# Side-chain changes in a nanobody against a Sushi domain-containing protein

The target is a Sushi domain-containing protein from Mycobacteroides.

Target sequence: MCFGTGSPPALADTYGVRHFTTPSGNIFCIIVNEWPKPSVRCDLNEATFTPPPRPSTDCHGVWGRSVTMTIGESPAFHCISDWAGGENLFVLKYGDDTKVGPFQCSSGVDGITCVDTTTGRGFRLARQSYEFLR

Starting nanobody, numbered sequentially along the chain: DVQLQESGGGLVQAGGSLRLSCAASGSTSTLIARGWWRQAPGKEREFVARIKNDGSTKLADSVKGRFTISIDSAENTLALQMNRLKPEDTAVYYCFAMSVFDYWGQGTQVTVSS

Backbone model:
């Protein structure tokens, strides 16, 4: 096993991070394939759906616009300190997908869909609605 | 996990400067953004500034031209240079860092006197 064979650039061998947006610029996602807890997050800049109630625990940031999922677990809304957005991010075009470790995210006109390929669980996130997939 | 510790707060006269630091430890290589929020007495926490791993920055309108945000990647240290301070900049300043999850420091007090 040649550890470090893909070292330059070492991103895929040491840390797997994918940061992207969708064509409308409304959805921003981060996939981190870092053991022991590979995870995915998608944030909405704007949303019209009603999120779940804000949790009673401390949430010092913004609620209702971000969903996270850790490998082997169910998706959930996440309290955020900043949007996952940015300038000049890679755009995942409608009809395309991206896969980093166990997570595959697919871009469509109905939003972004991210799935943990080891369980089939996932989420779809769009301006008008969200859905948690079994 | 990521642990954050702020430093550099204190008392300064209006027109003066302060430099805040936030040391990060733990799994910092996957972070995509770091920054600052602040909370003035009797107010909700508000965004101040952030810097992303691609070098892009955002500052709140109230601090543009006066504050500068930067990262020293070798020391895992985030800095906020605050110039031309005003009494309304008085607040507890909280460092944050994010990737999939968000992390917060405990806060450092900045007091700007007239």
């Amino acid at each position: 096993m040649c550890f470090g064979t893909g070292s330059p650039p070492a991103l895929a061998d040491t840390y797997g991070v994918r940061h992207f947006t969708t064509p409308s610029g409304n959805i921003f996602c981060i996939i981190v394939n870092e053991w022991p807890k590979p995870s995915v997050r998608c944030d909405l800049n704007e949303a019209t759906f009603t999120p779940p109630p804000r949790p009673s625990t401390d949430c010092h940031g913004v609620w209702g616009r971000s969903v996270t999922m850790t490998i082997g677990e169910s998706p959930a809304f996440h309290c955020i300190s900043d949007w996952a957005g940015g300038e000049n991010l890679f755009v995942l075009k409608y009809g395309d997908d991206t896969k980093v470790g166990p997570f595959q995210c697919s871009s469509g006109v109905d939003g972004i869909t991210c799935v943990d390929t080891t369980t089939g669980r996932g989420f779809r996130l769009a301006r008008q609605s969200y859905e948690f997939l079994r | 996990d990521v642990q954050l510790q702020e430093s550099g707060g204190g008392l300064v006269q209006a027109g003066g400067s302060l430099r805040l630091s936030c040391a990060a430890s733990g799994s910092t290589s996957t972070l995509i953004a770091r920054g600052w929020w602040r909370q003035a007495p009797g107010k909700e926490r508000e965004f101040v500034a952030r810097i992303k791993n691609d070098g892009s920055t955002k500052l709140a309108d109230s601090v543009k031209g006066r504050f500068t945000i930067s990262i020293d990647s070798a020391e895992n240290t985030l800095a906020l240079q605050m110039n031309r301070l005003k009494p309304e900049d008085t607040a507890v300043y909280y460092c944050f860092a994010m990737s999939v999850f968000d992390y917060w420091g405990q806060g450092t007090q900045v007091t700007v006197s007239s």

All structures and binding effects here are predicted by a model, not measured in experiments.

## Mutant 1

Val100→Thr + Phe101→His, both in CDR3, is predicted to boost binding and becomes the incumbent. Threonine is close to valine in shape and keeps its place against target Ile30, Val32, Ser39, Val40 and Arg41, while adding a hydrogen bond to Ser39. His101 trades contact with target Ser39 for a hydrogen bond to Thr70. Either polar group could account for the gain.

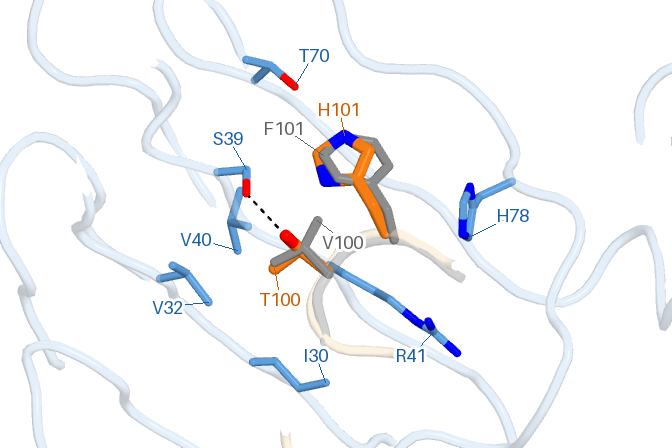
Val100→Thr + Phe101→His near target Ser39, Arg41 and Thr70, with old side chains gray, new ones orange and target residues blue. These views use one predicted model apiece and draw its polar contacts as dashes; a bond that most other predictions lack is treated as absent in the text.

## Mutant 2

For Lys52→Phe + Phe96→Tyr + Ser99→Gly, the predicted effect is negative, and the incumbent stays. In CDR2, Phe52 touches target His19, Gly85 and Gly86 but cannot make lysine's hydrogen bond to the Gly85 backbone. In CDR3, Tyr96 gains a hydrogen bond to target Asp82 but leaves Ser81, while Gly99 preserves the backbone bond to Arg41.

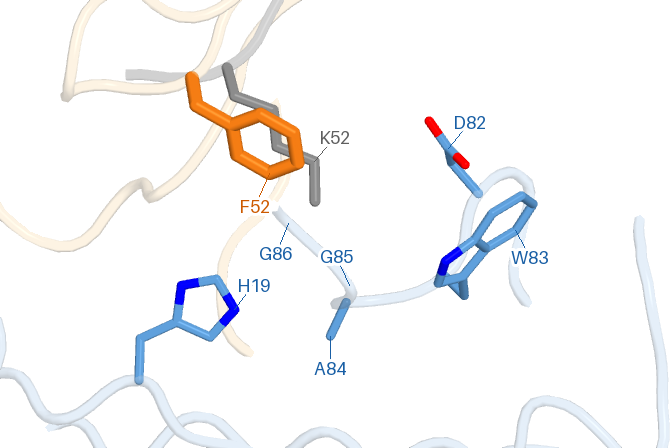
Lys52→Phe beside target His19, Gly85 and Gly86.

## Mutant 3

Thr30→Ser + Ser99→Pro + Thr100→Phe is far less likely to bind, by the model, and is discarded. No reliable complex emerges, so the contacts cannot tell us why. Proline may distort CDR3 where its backbone meets target Arg41, or phenylalanine may overfill threonine's site.

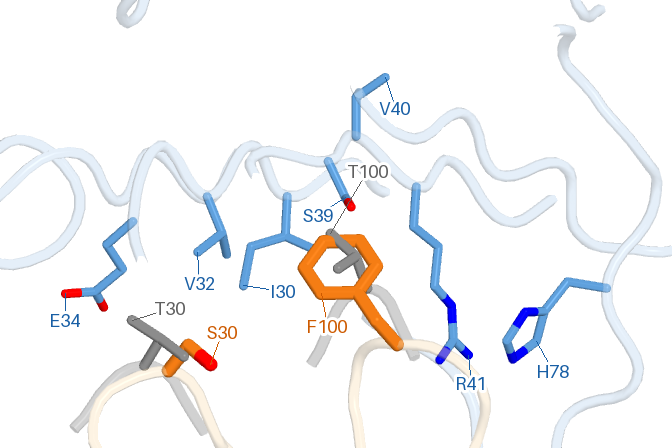
Thr100→Phe + Thr30→Ser with target Ile30, Val32, Glu34 and Ser39.

## Mutant 4

Thr30→Met + Ile32→Met + Phe96→Lys is predicted to weaken binding, so it is not kept. In CDR1, Met30 retains target Val32 but loses Val17 and Glu34, while Met32 reaches beyond Ile30 to His19 and Ala84. Lys96 replaces the ring's packing against target Ser81 and Asp82 with a hydrogen bond to Ser81. Binder Trp37 also loses its bond to that serine's backbone.

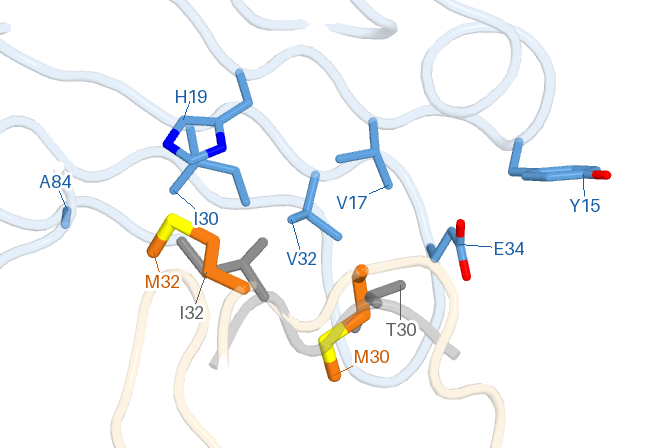
Thr30→Met + Ile32→Met among target Val17, His19, Ile30, Val32 and Ala84.

## Mutant 5

Ile32→Pro + Phe96→Leu is predicted to diminish binding sharply and is dropped. Pro32 still meets target Ile30, but Leu96 only grazes Ser81 and leaves Asp82. The salt bridge from binder Asp102 to target Arg41 also disappears, suggesting a disturbance that spreads beyond the changed residues.

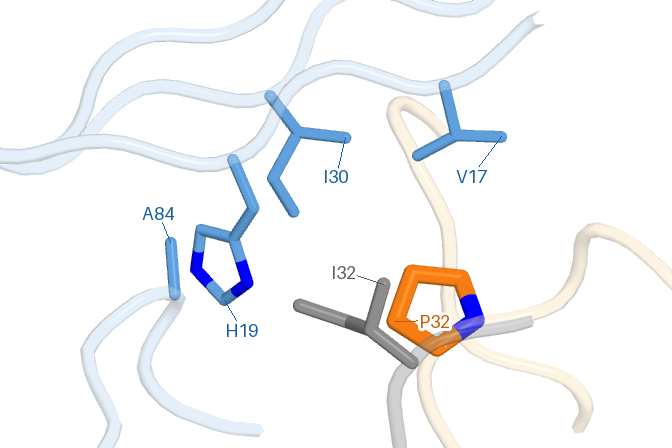
Ile32→Pro beside target His19, Ile30 and Ala84.

## Mutant 6

Lys52→Arg is predicted to strengthen binding, giving a new incumbent. Arginine keeps the hydrogen bond to the backbone of target Gly85 and also lies against Gly85 and Gly86. Glycines leave a loop's backbone exposed, which plausibly suits a flat guanidinium group that can both cover it and donate hydrogen bonds.

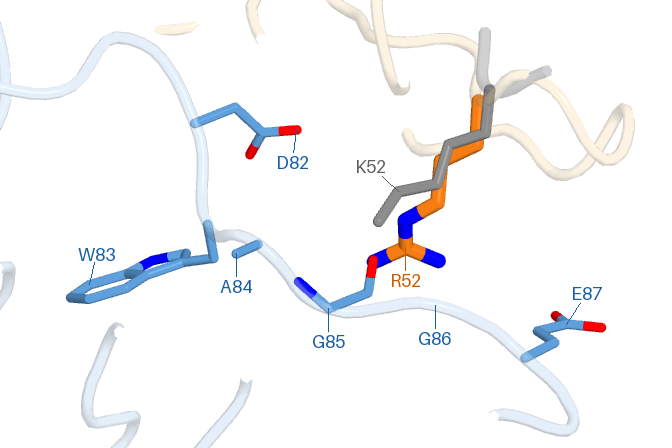
Lys52→Arg along the target loop from Asp82 to Glu87.

## Mutant 7

The predicted effect of Ser29→Tyr + Thr30→Phe + Thr100→Ile is strongly negative, and the incumbent stands. Tyr29 finds no lasting partner, and Phe30 leaves target Val17 and Val32 to lie against Glu34 and Trp35. Ile100 has no hydroxyl for target Ser39 and loses touch with Ile30. Binder Ser99 also loses its backbone bond to target Arg41.

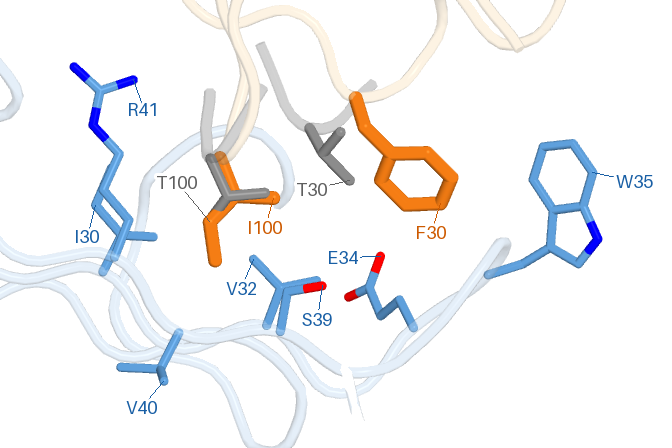
Thr100→Ile + Thr30→Phe near target Val32, Glu34, Trp35 and Ser39.

## Mutant 8

With Ser29→Ile + Ile32→Asn + Ala33→Pro, all in CDR1, the nanobody is much less likely to bind, by the model. None is carried forward. Ile29 merely brushes target Glu34, as serine did, and Pro33 settles against Asp82. Asn32 gives up isoleucine's contacts with target Ile30 and Ala84, perhaps because a polar amide suits that nonpolar patch poorly.

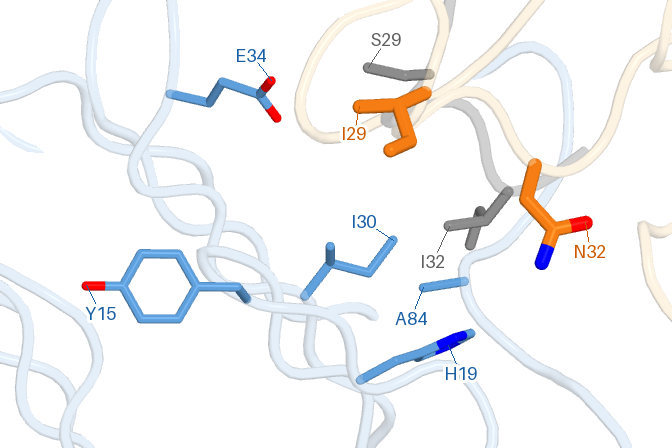
Ile32→Asn + Ser29→Ile with target Ile30, Glu34 and Ala84.

## Mutant 9

Ile32→Leu alone is predicted to weaken binding greatly, so isoleucine stays. Leucine keeps target Ile30 and exchanges Ala84 for His19. Binder Arg52 loses target Gly86 but gains a salt bridge to Asp82 and a hydrogen bond to the Trp83 backbone. These contacts do not explain so large a drop.

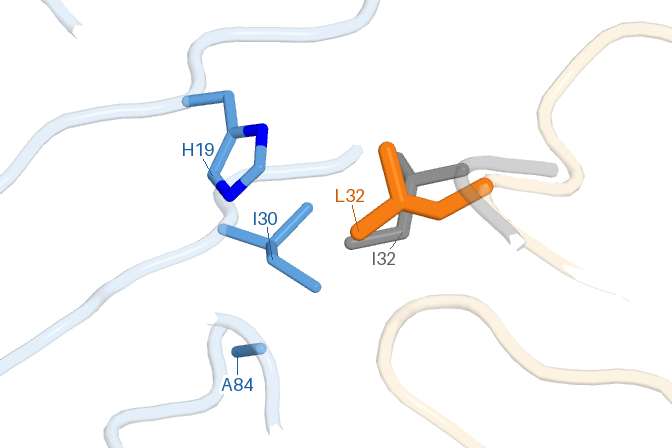
Ile32→Leu among target His19, Ile30 and Ala84.

## Mutant 10

Arg52→Tyr + Ser99→Gln + Thr100→Trp has a strongly negative predicted effect and is set aside. The model cannot place this mutant on the target with confidence. Crowding by tryptophan and loss of arginine's hold on target Gly85 and Gly86 are both possible causes.

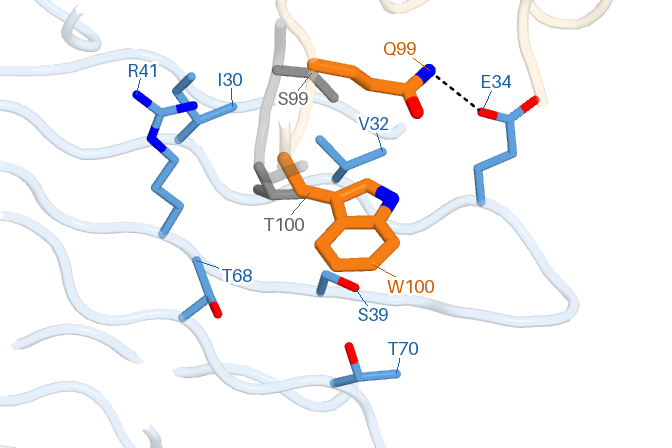
Thr100→Trp + Ser99→Gln near target Val32, Ser39, Arg41 and Thr68.

## Mutant 11

Arg50→Asn + Ser56→Val + Thr100→Val is predicted to diminish binding substantially, leaving the incumbent in place. In CDR2, Asn50 offers target Asp82 only a hydrogen bond where arginine made a salt bridge, and Val56 loses a faint contact with Glu87. Val100 fills threonine's site but cannot hydrogen-bond to target Ser39. The lost polar interactions may share the blame.

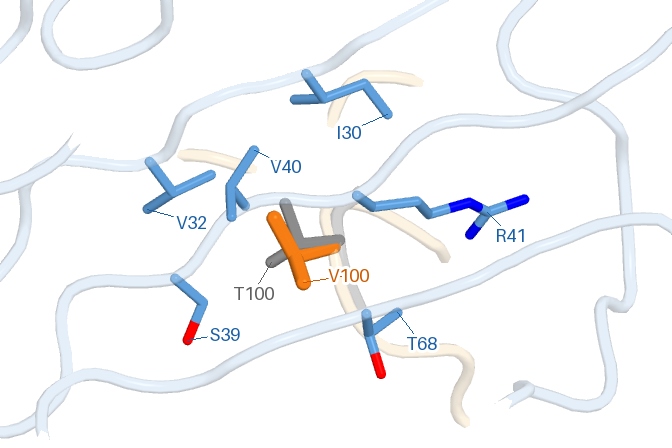
Thr100→Val beside target Ser39, Val40, Arg41 and Thr68.

## Mutant 12

Ser29→Tyr + Ile32→Leu + Met98→Ile is more likely to bind, by the model, and takes over as the incumbent. Where serine hardly reached the target, Tyr29 rests against Val17 and Glu34 and hydrogen-bonds to Glu34, as binder Ser27 now does too. Leu32 adds target His19 while keeping Ile30 and Ala84. In CDR3, Ile98 touches target Asp82 as methionine did.

Leu32 fared poorly alone, and Tyr29 made no stable contact in mutant 7, so their value appears to depend on the residues around them.

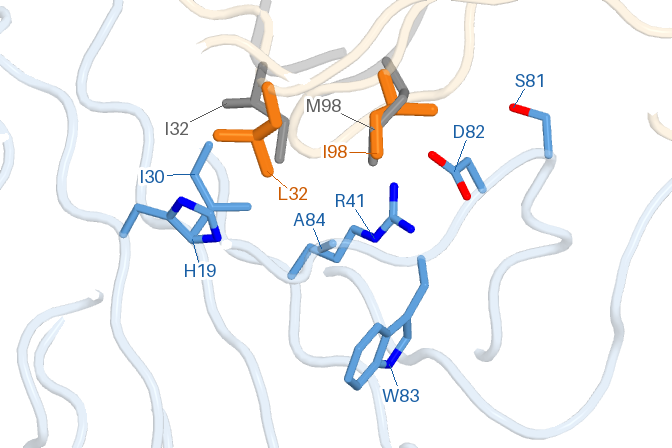
Met98→Ile + Ile32→Leu with target His19, Ile30, Asp82 and Ala84.

## Mutant 13

For Tyr29→Thr + Asp102→Pro, the predicted effect is strongly negative, and neither change is kept. No trustworthy binding arrangement is found. In the incumbent, CDR3's Asp102 forms a salt bridge with target Arg41 and hydrogen bonds with His78 and Ser81. Proline's side chain can supply none of these, though removing Tyr29 may matter too.

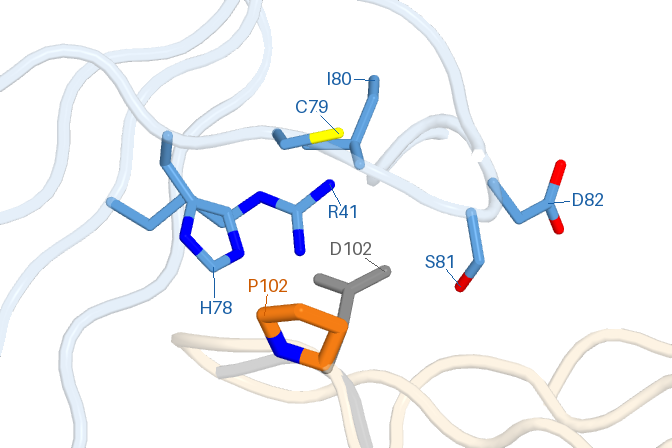
Asp102→Pro near target Arg41, His78 and Ser81, with the mutant laid onto the incumbent's pose.

## Mutant 14

Leu32→Ile + Arg52→Lys + Thr100→Ile is predicted to weaken binding considerably and is discarded. Ile32 exchanges target Ile30 for Phe28, and Lys52 keeps the Gly85 hydrogen bond without covering the glycines. Ile100 loses target Ile30 and the hydrogen bonds to Ser39 and Thr68. Framework Trp37 of the binder also leaves target Gly61 and Ser81.

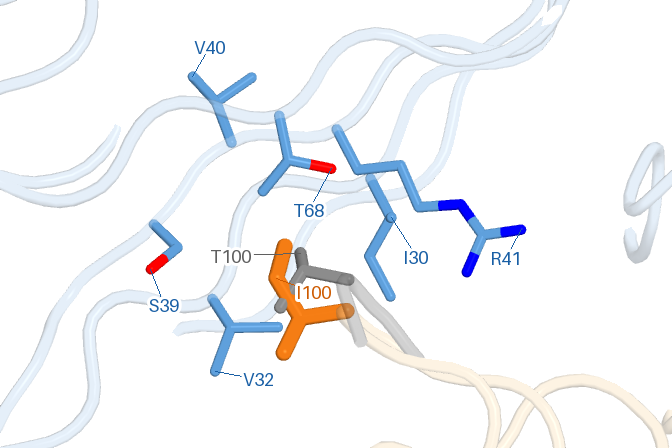
Thr100→Ile among target Ile30, Val32, Ser39 and Thr68.

## Mutant 15

Leu32→Thr + Thr100→His is far less likely to bind, by the model, so the incumbent remains. Thr32 touches only target His19, giving up Ile30 and Ala84. His100 retains contact with target Val32 and Ser39 but none of threonine's hydrogen bonds. Polarity alone seems insufficient at position 100, where shape probably matters as well.

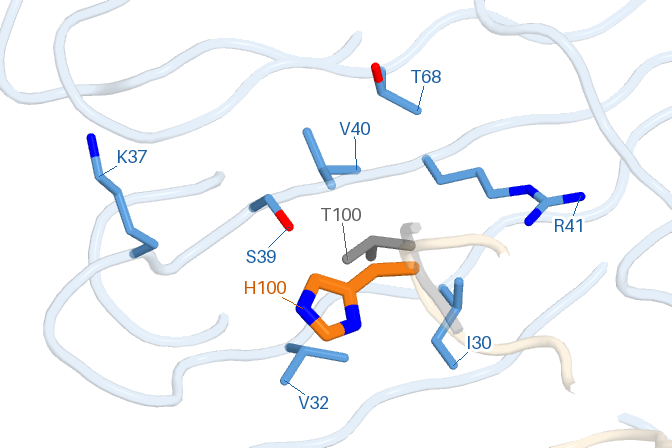
Thr100→His beside target Val32, Ser39 and Arg41.

## Mutant 16

Tyr29→Ser + Ser99→Leu is predicted to diminish binding markedly and is not adopted. Leu99 keeps the backbone bond to target Arg41 and adds contact with Val32. Ser29, however, loses target Val17 and Glu34, and binder Ser27 no longer bonds to Glu34. This is consistent with Tyr29 anchoring CDR1, although Leu99 could carry its own cost.

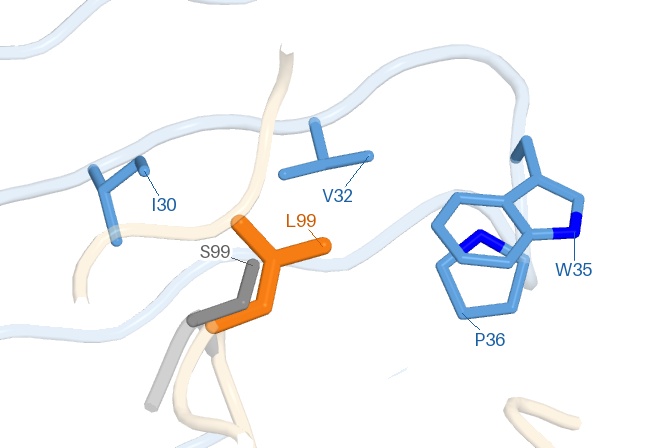
Ser99→Leu near target Val32, Trp35 and Pro36.

## What the target wants

The best design is mutant 12, which carries Ser29→Tyr + Ile32→Leu + Lys52→Arg + Met98→Ile + Val100→Thr + Phe101→His. It has a confidently modelled interface and is predicted to bind much more strongly than the starting nanobody.

Final sequence: DVQLQESGGGLVQAGGSLRLSCAASGSTYTLLARGWWRQAPGKEREFVARIRNDGSTKLADSVKGRFTISIDSAENTLALQMNRLKPEDTAVYYCFAISTHDYWGQGTQVTVSS

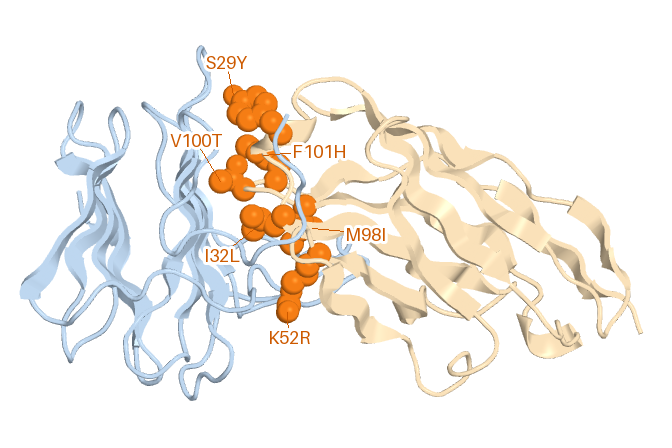
The final complex, with the target pale blue, the binder pale orange and side chains that differ from the start as orange spheres.

In CDR3, the predictions favor a compact, hydroxyl-bearing threonine at position 100, fitting the target strands around Val32 and Arg41 and bonding to Ser39. Binder Asp102 supplies the negative charge for target Arg41, while Phe96 and framework Trp37 rest against target Ser81.

In CDR2, they favor long, positive side chains: Arg50 for target Asp82, and Arg52 for the backbone around Gly85 and Gly86. Only Arg52 shows its benefit as a single change.

In CDR1, they favor an aliphatic residue at position 32 against target Ile30 and Ala84, and Tyr29 against Val17 and Glu34. Leucine at 32 is favored only in the company of Tyr29 and Ile98.

The predictions argue against bulky or purely nonpolar residues at binder position 100, polar residues at 32, loss of charge at 50 or 52, and prolines in the contacting loops. These warnings come from combined changes, so each is an inference rather than an isolated effect.